Shaping a nanobody against ribonuclease VapC

Our target was ribonuclease VapC from Actinomycetota, possibly a single domain of the protein.

Target sequence: MGCHADSSWLIALLDSEDLHHAEAVTQFERLGIAPAISALSLCELLSSFEIRRREKLRRLSEAFEPVIPVDAEIAARGAEIRVEHRLSLGDAIIIASALIHDTELLTFDKKMQNVFERLK

Starting nanobody: DVQLVESGGGLVQPGGSLRLSCAASGRDSRKPQNGWFRQAPGKEREFVVAILGGVPQEDAVSLEGRFTISRDNAKNTVYLQINSLRPEDTAVYYCASGNKYNFFRPVRESDFDYWGQGTLVTVSS

Structure prediction before any mutation:
């Protein structure tokens, strides 16, 4: 069973000054392979750049494979999760993506972790 | 401690290519960020390209993608592939490594704690 990371985990890994950086690095090293990520997380991360956004996309896509698209199945499951658990659209979609792809969720968001654990 | 040794410099003609190597050794020598800088005669040292462990590199915009960094973890060695060489690329090239990095901002010299001695690349006309 592989892993699926959210934006909070990716930010923690990619910023050496993030509060959760040491823990993210330990988890990453323990995995032995890069976790999957949602295309939605790419949108969130790339939004922080004003220039060279396509190059940043390429670099992230090479490091974190697969990049999972948000298809209709994930969207439908995300809608159920969002309503039932009162989550943001983004959080619900990422949880749905992890569940549908039979992965464990890597996140530092406590609410996302709790909801994922209840549903897996 | 960490020691970095560059190799592969030399004389090359314009339009040519060159591959530099940076071998790391010493206790705790594997660092998450590796980078290349260069210093032309009479100029300040400038950033060329960097790589974060499992995250792709960033390069200086002015270099137009002609410089590619790669890493061989088994050999603990970082490489710089320089293509389409121009006379303005003549410089001493330094490899660097460090623990500080941030994908979301430009790479800074202060992100690197360890530096090699440099290797000279000369592009003749």
């Amino acid at each position: 069973m592989g892993c699926h990371a959210d934006s909070s985990w990716l930010i923690a890994l990619l910023d050496s000054e993030d509060l959760h950086h040491a823990e993210a690095v330990t988890q990453f090293e323990r995995l032995g392979i890069a976790p999957a990520i949602s295309a939605l997380s790419l949108c969130e991360l790339l939004s922080s750049f004003e220039i060279r956004r396509r190059e940043k996309l390429r670099r992230l896509s090479e490091a974190f494979e697969p990049v999972i698209p948000v298809d209709a199945e994930i969207a439908a499951r995300g809608a159920e999760i969002r309503v039932e658990h009162r989550l943001s659209l983004g959080d619900a979609i990422i949880i749905a993506s992890a569940l549908i792809h039979d992965t464990e969720l890597l996140t530092f968001d406590k609410k996302m972790q709790n909801v994922f654990e209840r549903l897996k | 401690d960490v020691q970095l040794v560059e190799s592969g410099g030399g004389l090359v003609q314009p339009g040519g290519s060159l591959r530099l190597s940076c071998a790391a050794s010493g206790r705790d020598s594997r660092k998450p960020q590796n980078g290349w800088f260069r210093q032309a005669p009479g100029k300040e040292r400038e950033f060329v390209v960097a790589i974060l462990g499992g995250v792709p590199q960033e390069d200086a915009v002015s270099l137009e993608g002609r410089f590619t960094i790669s890493r061989d973890n088994a050999k603990n060695t970082v490489y710089l592939q320089i293509n389409s060489l121009r006379p303005e690329d003549t410089a001493v090239y330094y490899c660097a490594s460090g623990n500080k990095y941030n994908f979301f901002r430009p790479v800074r010299e202060s992100d690197f704690d360890y530096w090699g001695q440099g290797t000279l690349v000369t592009v003749s006309s």

The site combined helical surfaces with neighbouring loops, offering hydrophobic, polar and charged side chains. Residues were numbered sequentially along each chain, without an antibody numbering scheme. All structures and outcomes here were computed rather than measured, and real binding may differ.

Trial 1. We began in the binder's CDR3, with K to Q at position 100 and Y to R at position 101. K100 had grazed target S16, while Y101 lay against L14, S16 and H21 and hydrogen-bonded to S16 through its backbone. The double mutant was predicted to bind far less avidly than the starting design. It could not be placed reliably, leaving no contacts to explain the loss.

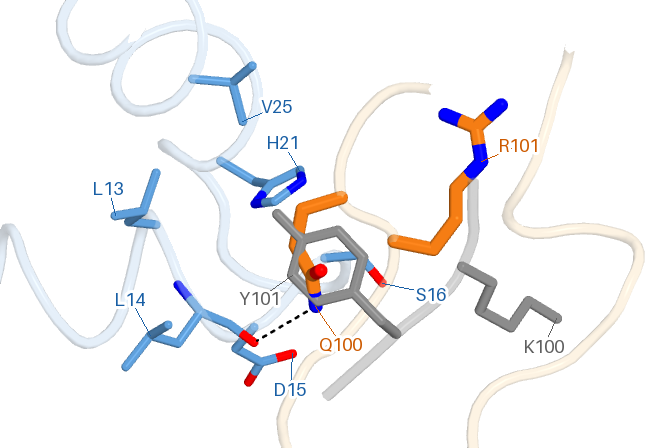
Y to R at 101 and K to Q at 100 near target L14, S16 and H21, with old side chains gray, new ones orange and target residues blue. Here and below, any dashes link polar atoms that lie close in one sampled model; a bond that most other predictions lack is treated as absent in the text.

Trial 2. Y to R at position 101 came next on its own, replacing the same ring beside target L14, S16 and H21. The binder likely ranked below the starting design. Its placement was again uncertain, though the smaller loss hinted that Q100 had added to the earlier cost.

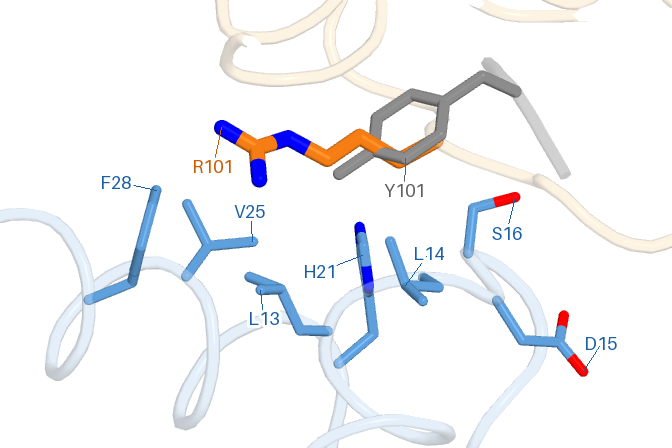
Y to R at 101, near target L14, S16 and H21.

Trial 3. Y to H at position 101 put a smaller, more polar ring at that spot. Computed binding came out weaker than for the starting design. No dependable arrangement emerged to show why.

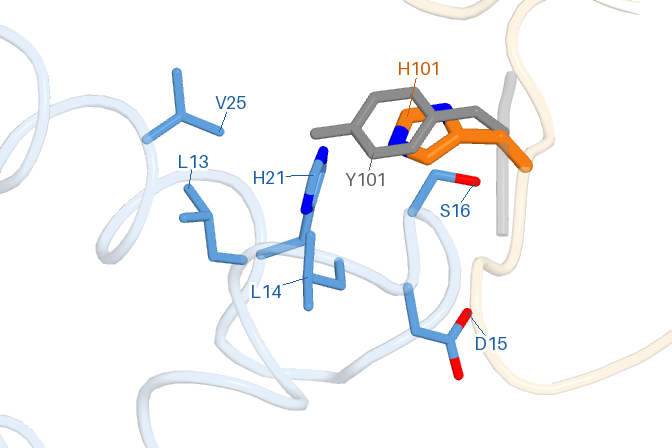
Y to H at 101, near target L14, S16 and H21.

Trial 4. Y to G at position 101 removed that side chain altogether. This mutant was expected to bind far more avidly than the starting design and became the current lead. G101 kept the backbone hydrogen bonds to target S16. Binder P32 now met S16 and H21, and binder R30 formed a salt bridge with E29, although polar links to D15, K56 and R59 were lost. Removing the ring may have let CDR1 approach.

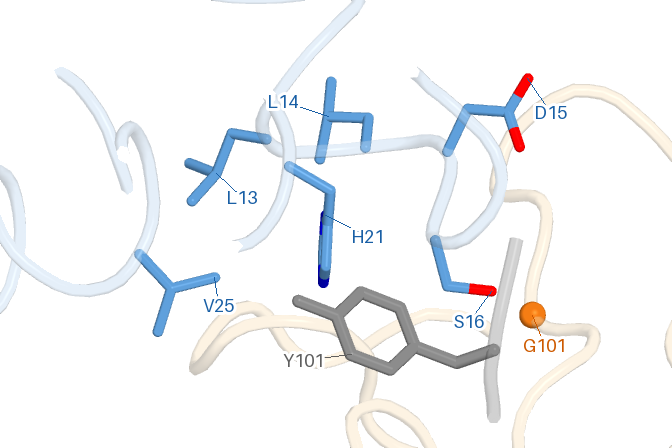
Y to G at 101, near target L14, S16 and H21.

Trial 5. P to E at position 32 changed the CDR1 residue resting on target S16 and H21. The binder likely ranked below the current lead. Glutamate only brushed H21 and V25, suggesting that a flexible, charged chain fitted less snugly than proline's compact ring.

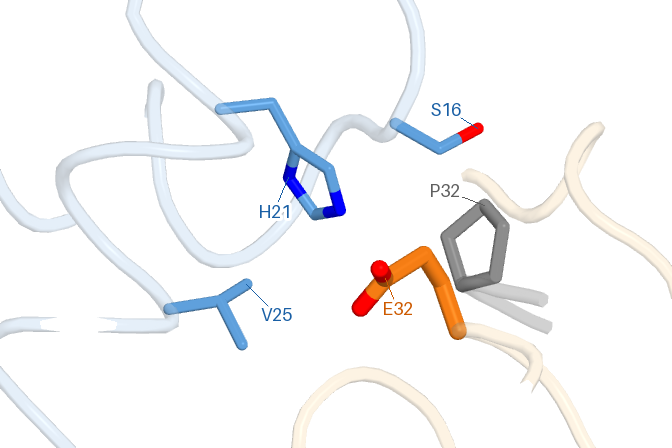
P to E at 32, near target S16, H21 and V25.

Trial 6. G to F at position 54 added a ring in CDR2, where glycine had scarcely reached target F28. Predicted binding came out stronger than for the current lead, and the swap was kept. The binder shifted, and F54 settled against F28, L31, I33, A34 and P35. Binder P32 moved to V25, V55 reached L60, and R30 lost its salt bridge. Covering the hydrophobic patch plausibly outweighed that loss.

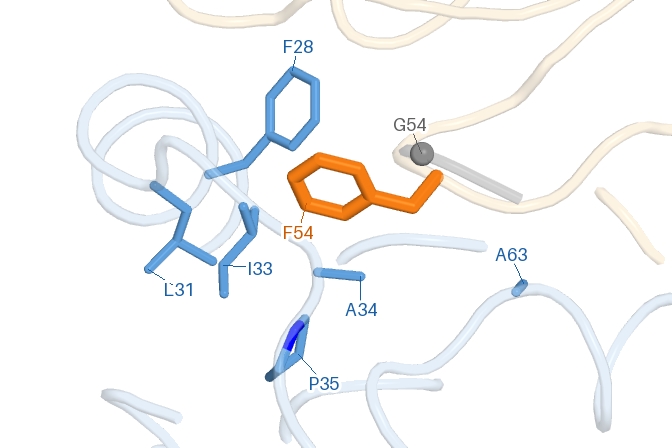
G to F at 54 near target F28, L31, I33, A34 and P35, with the old binder laid onto the new pose.

Trial 7. F to I at position 54 put a branched side chain on that patch, from target F28 to P35. The mutant was expected to bind far less avidly than the current lead. Isoleucine touched only F28, and binder D59 came near the like-charged target E55. Hydrophobicity alone seemed insufficient without the ring's reach.

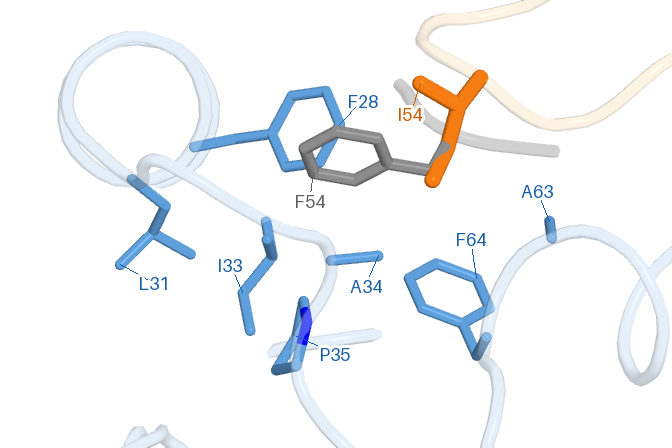
F to I at 54, near target F28, L31, I33 and P35.

Trial 8. N to Q at position 99 lengthened a CDR3 residue that had lightly touched target S16 and H21. The binder likely ranked far below the current lead. Q99 made a backbone hydrogen bond to H21 and met V25, while binder E58 left target R59. These contacts did not readily explain so large a drop.

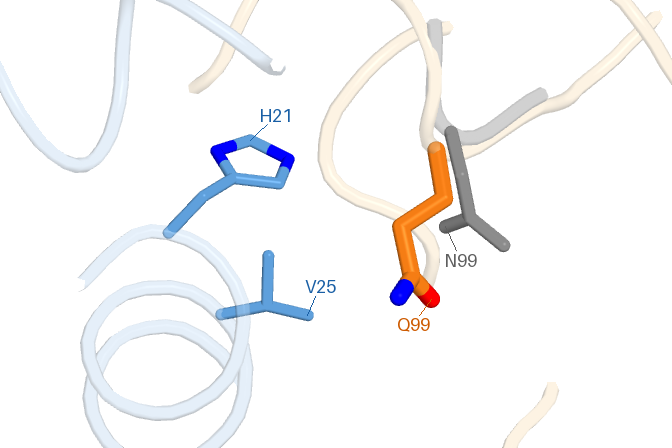
N to Q at 99, near target H21 and V25.

Trial 9. P to I at position 56 came with F to I at position 103. P56, in CDR2, had skimmed target R59 and A63; F103, in CDR3, had contacted L14 and L60 and shared a backbone hydrogen bond with L14. Modelled binding came out stronger than for the current lead, and both swaps were carried forward. I56 leaned on R59, while I103 kept its hold on L14 and traded L60 for F49. Binder E58 gained a salt bridge with R59, and N99 a hydrogen bond to H21. The fit may have improved, but neither swap could be credited alone.

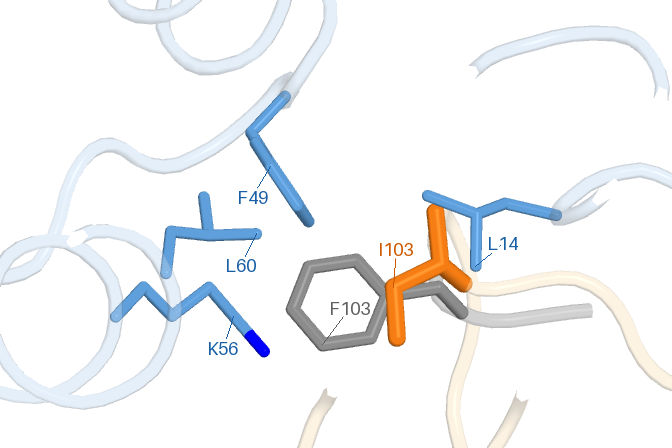
F to I at 103, near target L14, F49 and L60.

Trial 10. L to S at position 52 shortened a CDR2 side chain lying against target L14. The mutant was predicted to bind far less avidly than the current lead. Serine hardly reached L14, and binder F54 and I56 lost L31 and R59, respectively. Leucine's nonpolar bulk probably both covered L14 and steadied the loop.

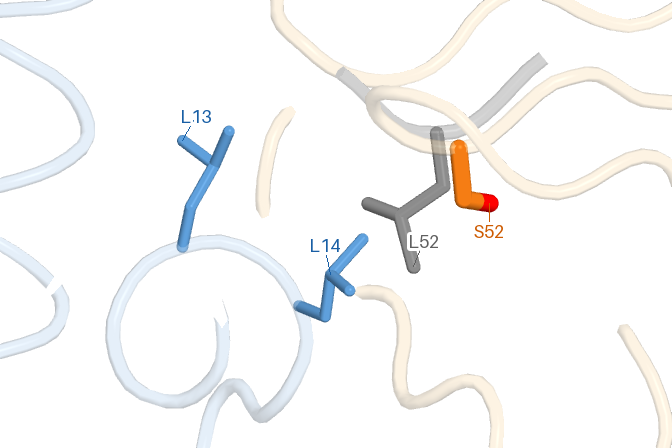
L to S at 52, near target L13 and L14.

Trial 11. G to Y at position 101 restored the original ring where only backbone had bonded to target S16. The binder likely ranked far below the current lead. Tyrosine regained L14, S16 and H21 and hydrogen-bonded to H21, but the binder shifted: P32 lost V25, L52 lost L14 and F54 lost L31. Local gains apparently came at the other loops' expense.

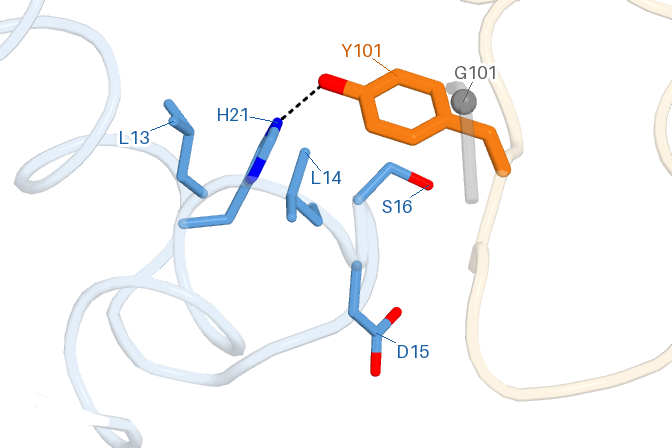
G to Y at 101, near target L14, S16 and H21.

Trial 12. G to N at position 101 placed a small amide at the same link to target S16. Computed binding came out far weaker than for the current lead. The S16 bonds survived, and asparagine added one to target L13's backbone. Contacts did not explain the loss; perhaps the loop needed glycine's conformational freedom.

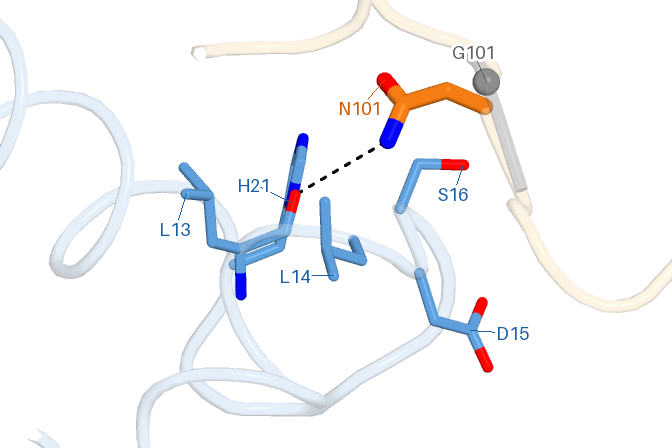
G to N at 101, near target L13 and S16.

Trial 13. P to E at position 32 returned, with the proline now against target V25 and F28. The mutant was expected to bind far less avidly than the current lead. Glutamate kept only V25, and the binder moved, separating its F54 from L31 and its N99 from H21. A charge probably suited this nonpolar surface poorly.

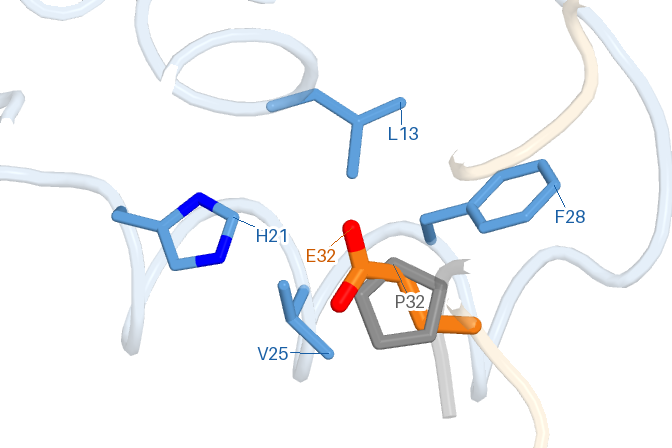
P to E at 32, near target V25 and F28.

Trial 14. N to D at position 99 came with G to F at position 101, changing residues hydrogen-bonded to target H21 and S16, respectively. The binder likely ranked far below the current lead. D99 lost the H21 bond. F101 met L14, S16 and H21, while the binder shifted and CDR2 lost L14, L31 and I33. This resembled tyrosine's effect, though either swap could have contributed.

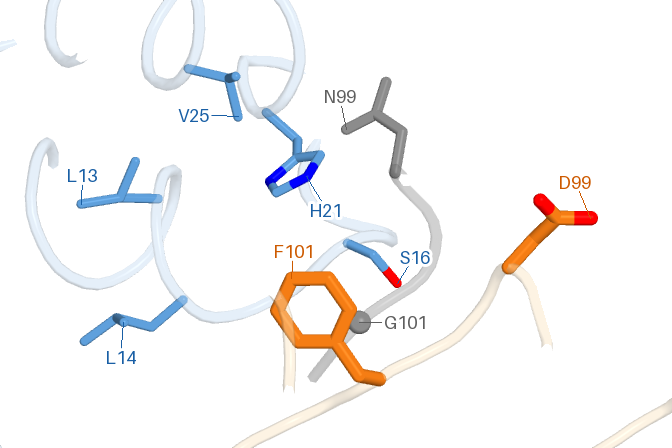
G to F at 101 and N to D at 99, near target L14, S16 and H21.

Trial 15. N to R at position 102 changed a CDR3 residue that by now lay against target D15 and again hydrogen-bonded to it. Predicted binding came out weaker than for the current lead. Arginine formed salt bridges with D15 and E17, so the contacts left the loss unexplained. Such pairs may not have repaid the cost of shedding water and ordering a long side chain.

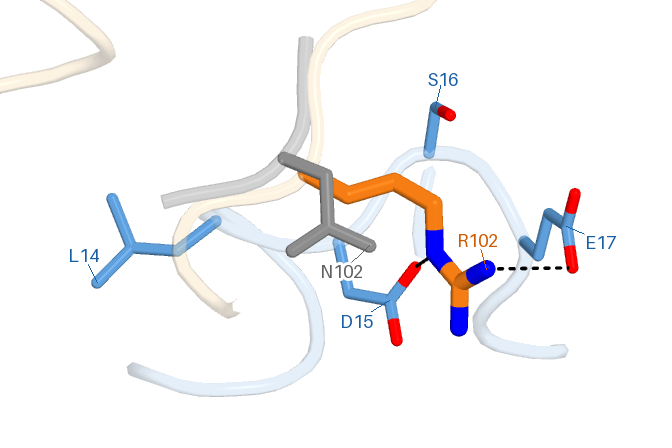
N to R at 102, near target D15 and E17.

Trial 16. G to E at position 101 added a charge at the backbone link to target S16. The mutant was expected to bind far less avidly than the current lead. That link held, but the binder shifted, and its F54, I56 and N99 lost I33, R59 and H21, respectively. Again, a side chain here seemed to unsettle the wider interface.

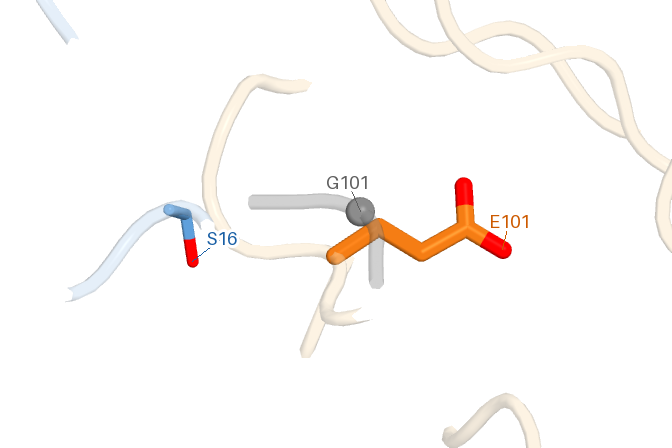
G to E at 101, near target S16.

The best design overall came from trial 9 and carried F54, I56, G101 and I103. It was predicted to bind far better than the start, with a confidently modelled interface.

Final nanobody: DVQLVESGGGLVQPGGSLRLSCAASGRDSRKPQNGWFRQAPGKEREFVVAILGFVIQEDAVSLEGRFTISRDNAKNTVYLQINSLRPEDTAVYYCASGNKGNIFRPVRESDFDYWGQGTLVTVSS

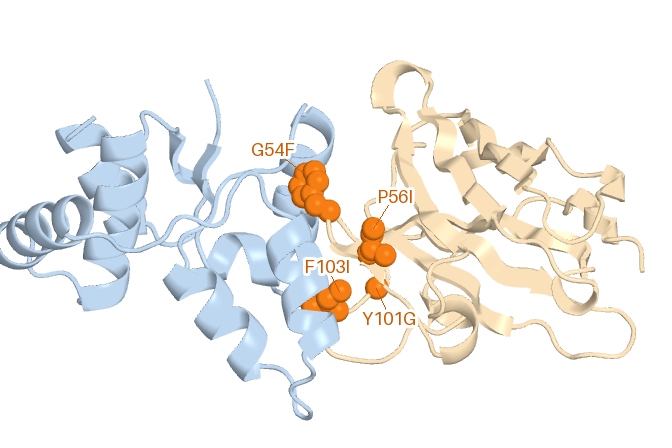
The final complex, with the target pale blue, the binder pale orange and side chains that differ from the start as orange spheres.

So what did this target want? The predictions favored a CDR3 backbone bonded to target L14 and S16, with glycine at binder position 101 and asparagines at 99 and 102 facing H21 and D15. They favored nonpolar cover nearby: binder F54 across the patch from F28 to P35, L52 on L14, and P32 on V25 and F28. Binder I56 and I103, against R59 and L14, were supported only as a pair. They disfavored every side chain tried at 101, smaller replacements for L52 or F54, glutamate at 32, and longer residues at 99 or 102, even when these offered new hydrogen bonds or salt bridges.